The starting design was an 86-residue helical minibinder directed at an RNA-binding S4 protein from Bacteroidota, or possibly a single domain of it.

Target sequence: MLEFELTEDYIELIKLLKVLQIAENGAMAKTLVENGEVVRNGEPESRKRAKIRKGEVIKVLGQTIKVI

Starting design: SSLYERYIERILRAARKVDPELGRVLEEELRRGMPSKELRRLFESPEFRELAEAIIRLVKKRNKEAMDTAGNAVRKLIRQIREAAQ

Predicted structure:
């Protein structure tokens, strides 16, 4: 499980995936989101620019991210 | 073990559809690591299974963006196998 420390109000989903190097680039991040491969708080998230906030749990490519 | 073998075959089939060379590399890494307890534990981990299943789903989309993404994910899979085989 990865922990991401959020220092702002939110981070956009595609940026989160890139910062953690889960997606190697923006195109990969967008493709993962668009194809339902990103699970946010137990539900598929299809919005690429979804605002992710503290306390949320993201699962993708076998990685679990806790936003703290 | 027959469930395990079918699982491996599904992953290899998907990797070959993305890129025959990635399929060949993955097959070689699996063969090299096959006797390892570490590789067995990796395959049984939910993290590895979720990555492998994501690759399979992306390949089934049969479009360039999904295939490119699947290729990047296969490279991640190969790295995990290599690390577990150390």

The binder met the target with its fourth and fifth helices. Helix 4 lay along the target's loops, with binder Glu47 against Gly62, Leu51 against Leu61 and Leu58 against Glu37. Its Glu50 and Arg57 formed salt bridges with target Lys59 and Glu37, while its Lys61 rested on Asn35.

From helix 5, binder Thr69 sat on the target's helical residues Met28, Thr31 and Leu32, and Asn72 also touched Met28. Binder Lys76 hydrogen-bonded to the backbone of target Gln21 and Ile22 and leaned on Leu61, and binder Arg79 paired with target Glu24.

All structures and binding outcomes described here were computed, and none was measured. Each variant was compared with the parent sequence, meaning the best design up to that point.

## Variant 1: A66T

A66T ranked better than the starting design. Binder Ala66, on helix 5, had only grazed target Thr31, and threonine lightly touched both Thr31 and Asn35. Binder Lys61 gained a hydrogen bond to Asn35, while binder Lys76 lost its bond to the Ile22 backbone and its packing on Leu61. A slightly larger, polar side chain may suit this polar patch of the target helix, though the contacts changed in both directions. The variant became the parent sequence.

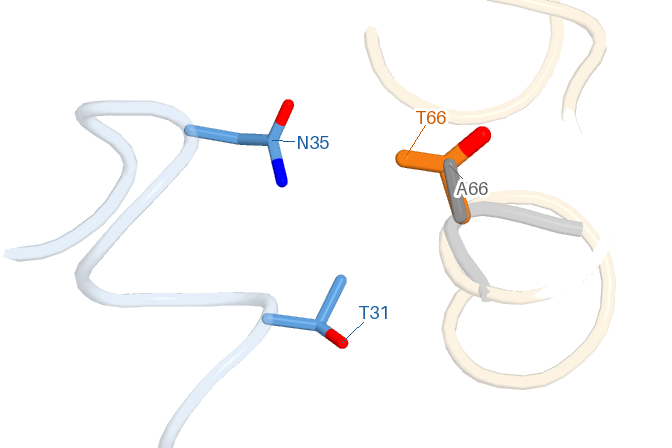
A66T beside target Thr31 and Asn35, with the old side chain in gray, the new one in orange and target residues in blue. In every panel, a dashed line is a polar contact in that particular model; the description keeps to bonds found in a majority of the models.

## Variant 2: A54G

Predicted binding was reduced by A54G. Position 54 on binder helix 4 made only faint contact with target Glu37 and Leu61, whether alanine or glycine, but binder Glu47 no longer packed on target Gly62. Glycine lacks alanine's methyl group and favors helices less, so it may have loosened this stretch of the binder.

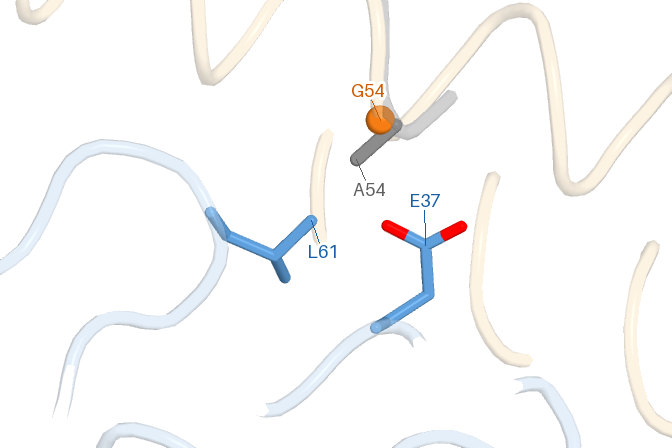
A54G with target Glu37 and Leu61.

## Variant 3: R57Y

R57Y brought a large predicted loss. Binder Arg57 had formed a salt bridge from helix 4 to target Glu37, and with tyrosine the binder could not be placed reliably. A neutral aromatic ring cannot replace that charge pairing, which is a plausible cause.

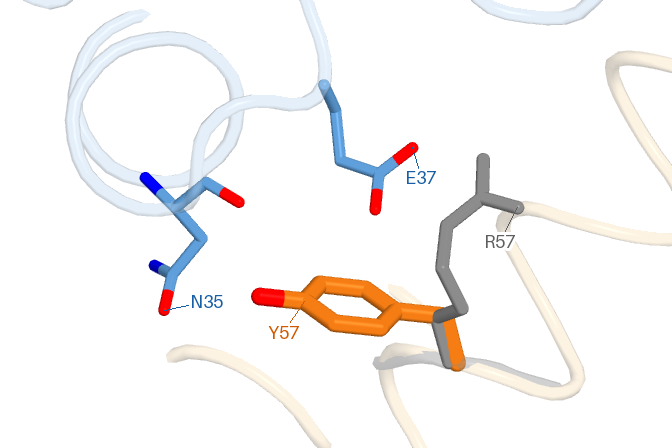
R57Y laid onto the parent's pose, with target Asn35 and Glu37.

## Variant 4: L58N/K76R

The double substitution L58N/K76R ranked far worse. In the parent sequence, binder Leu58 packed on target Glu37 and binder Lys76 bonded to the Gln21 backbone; the variant gave no dependable arrangement. Asparagine gives up leucine's nonpolar surface, whereas arginine keeps lysine's charge. That makes L58N the likelier cause, although it was not tested alone.

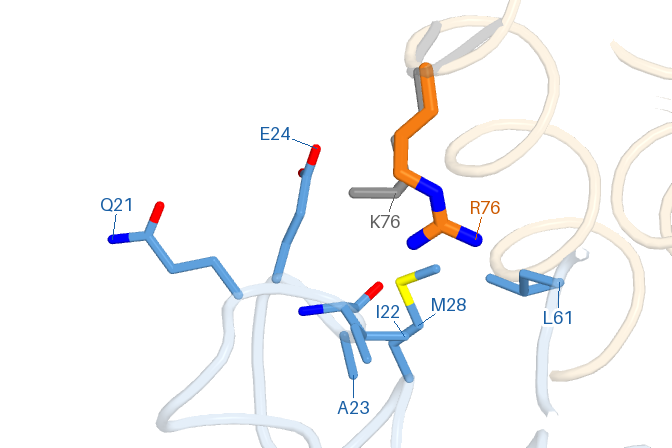
K76R laid onto the parent's pose, with target Gln21, Ile22, Ala23, Glu24, Met28 and Leu61.

## Variant 5: K61H

With K61H, the binder was predicted to bind more weakly. Binder Lys61 on helix 4 had both packed on target Asn35 and hydrogen-bonded to it, while histidine only brushed it. Binder Lys76 recovered its bond to the Ile22 backbone, evidently without making up the difference. The shorter, stiffer histidine probably lacked the reach to engage Asn35.

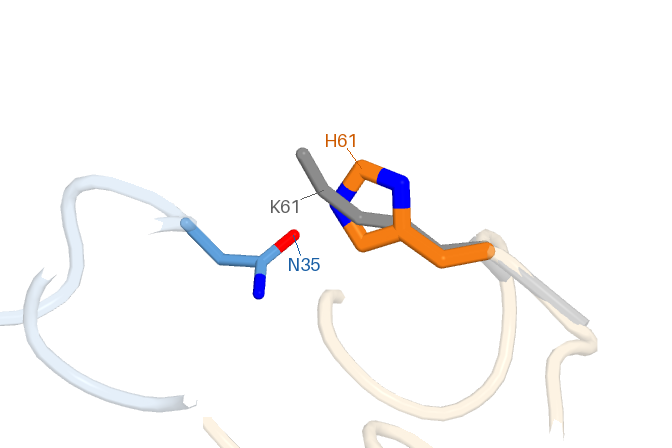
K61H with target Asn35.

## Variant 6: A54H

A54H was predicted to be very harmful. Binder Ala54 had sat just within reach of target Glu37 and Leu61, and histidine left the docking uncertain. The ring may have been too large for that gap. Together with the glycine result, this suggested a site suited to a small, helix-forming residue.

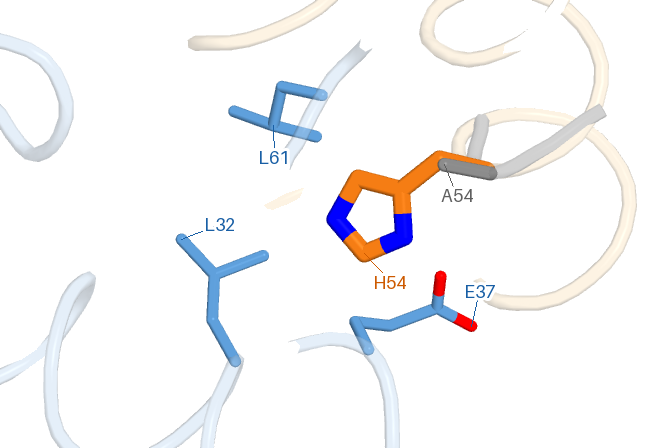
A54H laid onto the parent's pose, with target Leu32, Glu37 and Leu61.

## Variant 7: L58I/E65I

Predicted binding fell sharply with L58I/E65I. Binder Leu58 had packed on target Glu37, and Glu65 on helix 5 had skimmed Thr31, but no reliable complex emerged with the isoleucines. Isoleucine branches close to the backbone and may not reproduce leucine's fit, and at position 65 it also removed a charge. The two effects could not be separated.

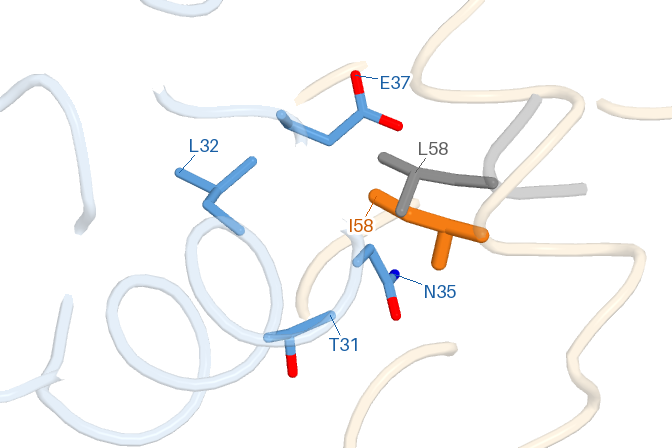
L58I with target Thr31, Leu32, Asn35 and Glu37.

## Variant 8: A73E

A73E ranked far below the parent sequence. Binder Ala73 on helix 5 had lightly touched target Met28, whereas glutamate packed on Leu61. Meanwhile binder Glu47 came away from Gly62, Thr69 from Thr31, and Lys76 lost its bond to the Gln21 backbone. A longer, charged side chain among nonpolar target residues probably disturbed the seating of both helices.

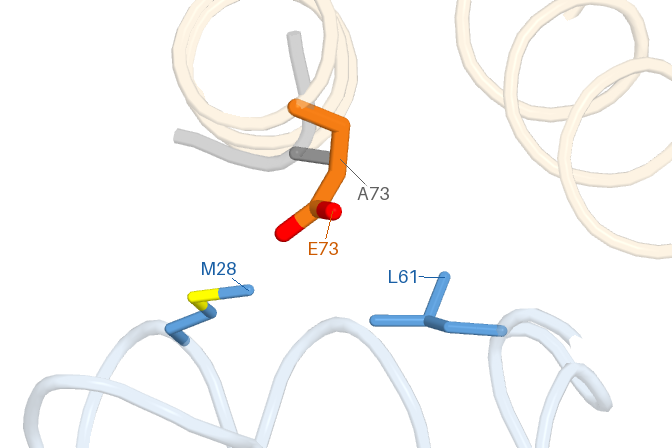
A73E with target Met28 and Leu61.

## Variant 9: L51P/T69S

A large predicted loss followed L51P/T69S. Binder Leu51 had covered target Leu61, and Thr69 had rested on Met28, Thr31 and Leu32; the variant's position on the target was unresolved. Proline tends to break a helix, and serine lacks the methyl group that threonine offers a nonpolar surface. Either or both could have been responsible.

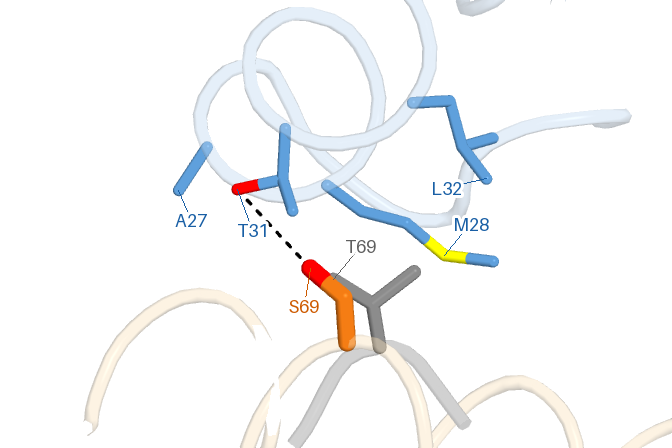
T69S with target Ala27, Met28, Thr31 and Leu32.

## Variant 10: E50K/K76Y

E50K/K76Y was predicted to bind much more weakly. Binder Glu50 only grazed target Gly62 in the parent sequence, as did the lysine replacing it. Tyr76 hydrogen-bonded to target Gln63 instead of the Gln21 backbone, which binder Arg79 took over, and binder Thr69 lost its packing on Met28. Removing the positive charge at 76 may have shifted helix 5, but the charge reversal at 50 could also have contributed.

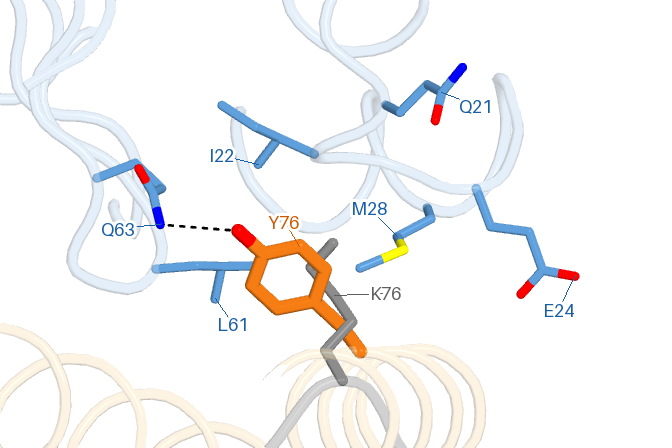
K76Y with target Gln21, Ile22, Glu24, Met28, Leu61 and Gln63.

## Variant 11: T66Y

T66Y ranked much worse. Binder Thr66 had made light contact with target Thr31 and Asn35, and with tyrosine no trustworthy pose was found. The large ring was probably hard to accommodate against the target helix without moving its neighbors.

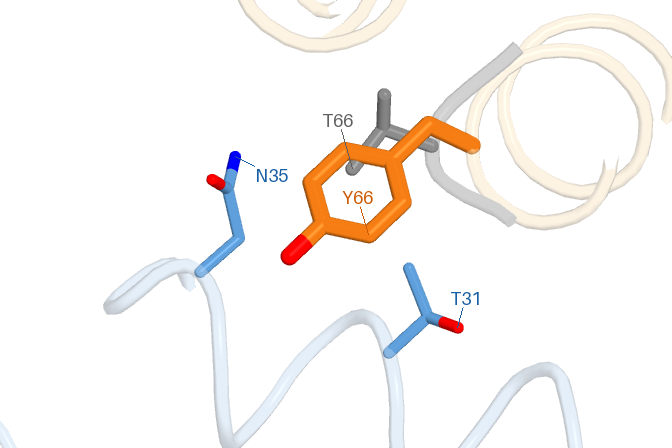
T66Y with target Thr31 and Asn35.

## Variant 12: E65Q

E65Q left predicted binding about the same. Glutamate and glutamine at this helix 5 position both just reached target Thr31. The binder's negative charge here therefore seemed dispensable, but the substitution was not carried forward.

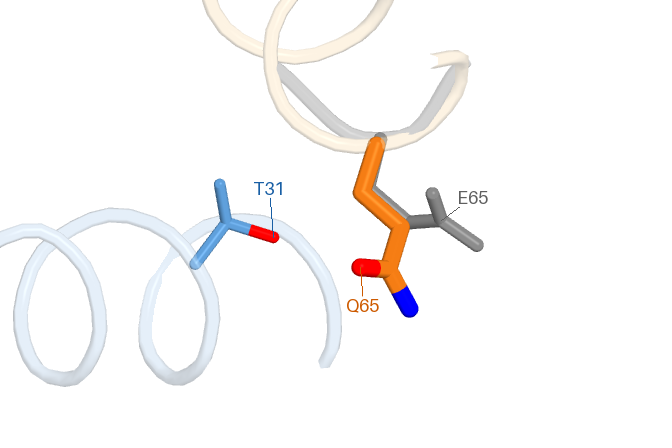
E65Q with target Thr31.

## Variant 13: R79Y

R79Y was predicted to be harmless, with no clear gain. Binder Arg79 had formed a salt bridge with target Glu24, while tyrosine made no lasting contact. Binder Lys76 regained its bond to the Ile22 backbone and its packing on Leu61. Either these compensated or the salt bridge, at the end of the interface, contributed little. The parent sequence was kept.

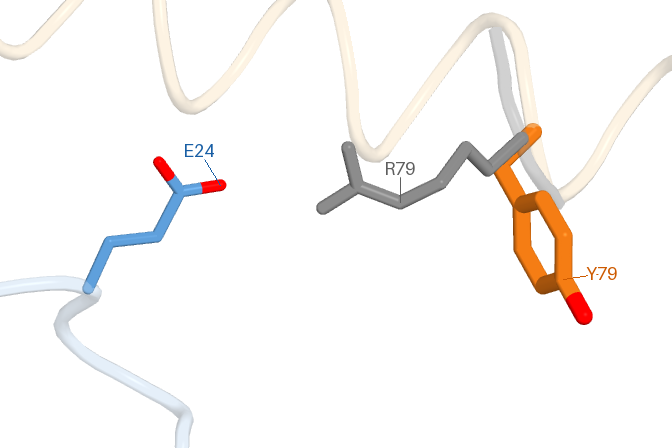
R79Y with target Glu24.

## Variant 14: A54K/R57V

Predicted binding was greatly reduced by A54K/R57V, which yielded no well-defined complex. Lysine put a long side chain where binder Ala54 had sat beside target Glu37 and Leu61, and valine removed the salt bridge from Arg57 to Glu37. Both echoed earlier losses at these positions, and a positive charge at 54 did not appear to stand in for Arg57.

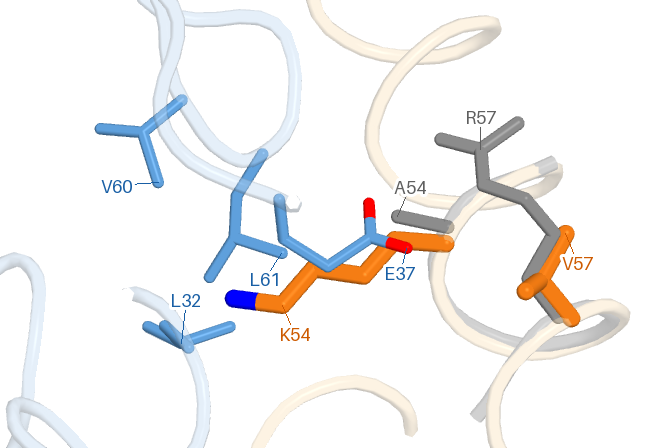
A54K/R57V laid onto the parent's pose, with target Leu32, Glu37, Val60 and Leu61.

## Variant 15: T66Y/N72T

T66Y/N72T ranked worse than the parent sequence. Binder Tyr66 packed on target Thr31 and Asn35, which threonine had only brushed. Binder Thr72 kept asparagine's packing on Glu24 and Met28 and added a hydrogen bond to Glu24. However, binder Leu58 moved from Glu37 to Asn35, and Lys61 lost its hold on Asn35, suggesting that the ring displaced helix 4 contacts. The loss was smaller than with T66Y alone, so N72T seemed to offset part of it.

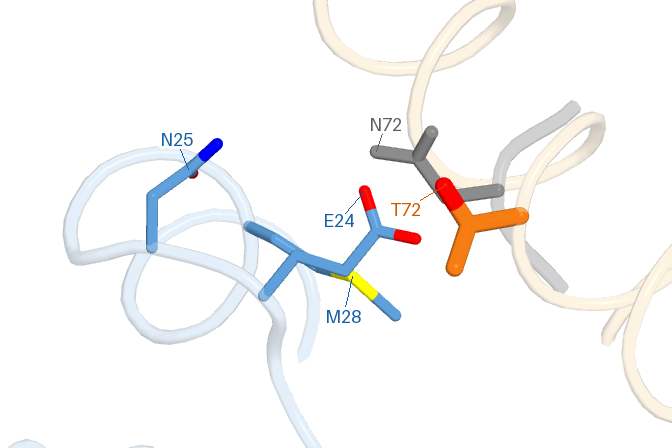
N72T with target Glu24, Asn25 and Met28.

## Variant 16: N72F/K76R

N72F/K76R gave a predicted gain. Binder Phe72 packed on target Glu24 and Met28 as asparagine had, but with a broader nonpolar face, which should suit methionine. Binder Lys76 had bonded only to the Gln21 backbone. Arg76 bonded to the backbone of both Gln21 and Ile22, packed on Ile22 and formed a salt bridge with Glu24.

Arginine's guanidinium group can donate hydrogen bonds in several directions, a good match for a loop offering backbone carbonyls beside an acid. Neither substitution was tested alone, and K76R had also been part of the much poorer L58N/K76R, so the credit belongs to the pair. This variant became the parent sequence.

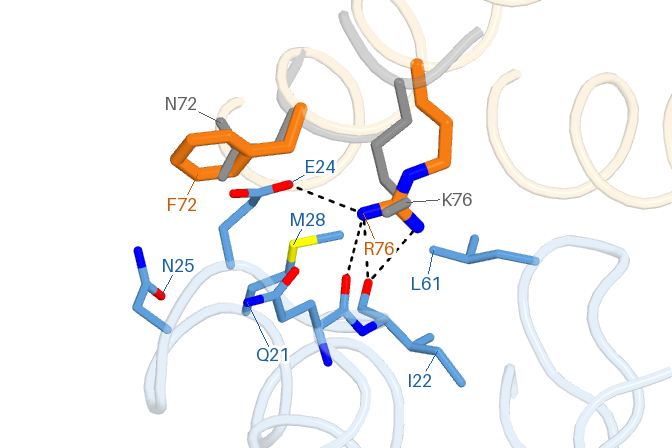
N72F/K76R with target Gln21, Ile22, Glu24, Asn25, Met28 and Leu61.

## Variant 17: R62G/T69V

With R62G/T69V, predicted binding was essentially unchanged. Binder position 62, in a loop, had no steady target contact as arginine or glycine. Val69 packed on target Met28, Thr31 and Leu32 just as threonine had, though binder Arg76 lost its bond to the Ile22 backbone. Valine and threonine are similar in shape, so fit probably mattered more here than the hydroxyl. Neither substitution was retained.

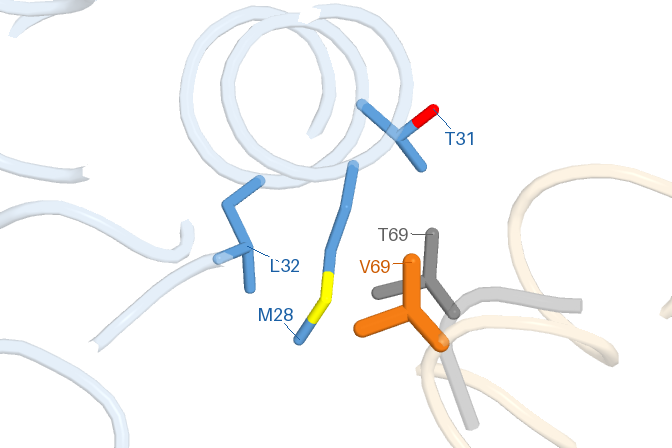
T69V with target Met28, Thr31 and Leu32.

## The final design and the target's preferences

The best design overall carried A66T/N72F/K76R. It ranked better than the start, and its interface was predicted with confidence.

Final design: SSLYERYIERILRAARKVDPELGRVLEEELRRGMPSKELRRLFESPEFRELAEAIIRLVKKRNKETMDTAGFAVRRLIRQIREAAQ

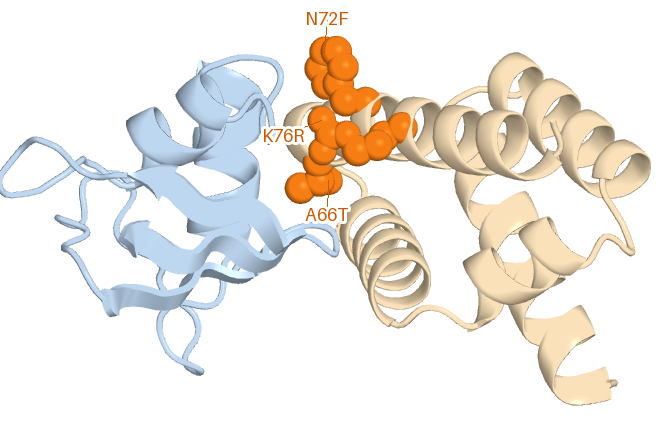
The final complex, with the target in pale blue, the binder in pale orange and side chains that differ from the start as orange spheres.

On binder helix 5, the predictions favored compact, branched side chains against the target helix: threonine at 66, which packed on Thr31 in the final design, and threonine or valine at 69 on Met28, Thr31 and Leu32. They also favored Phe72 and Arg76 together, with the ring over target Met28 and the arginine engaging Glu24 and the backbone of Gln21 and Ile22.

On helix 4, they favored keeping long, positive side chains, with Arg57 at target Glu37 and Lys61 at Asn35. Binder Leu51 on target Leu61 and Leu58 on Glu37 also looked worth preserving, although they were only changed alongside other positions. Binder Glu47 on Gly62 completed the interface but was never varied. Positions 62, 65 and 79 tolerated the substitutions tried.

The predictions argued against glycine or large side chains at binder position 54, glutamate at 73, tyrosine at 66 and, less certainly, proline at 51 or tyrosine at 76. Both binder alanines, 54 and 73, made little contact yet were best left alone, and a larger side chain that made new contacts tended to fare worse when it cost established ones elsewhere.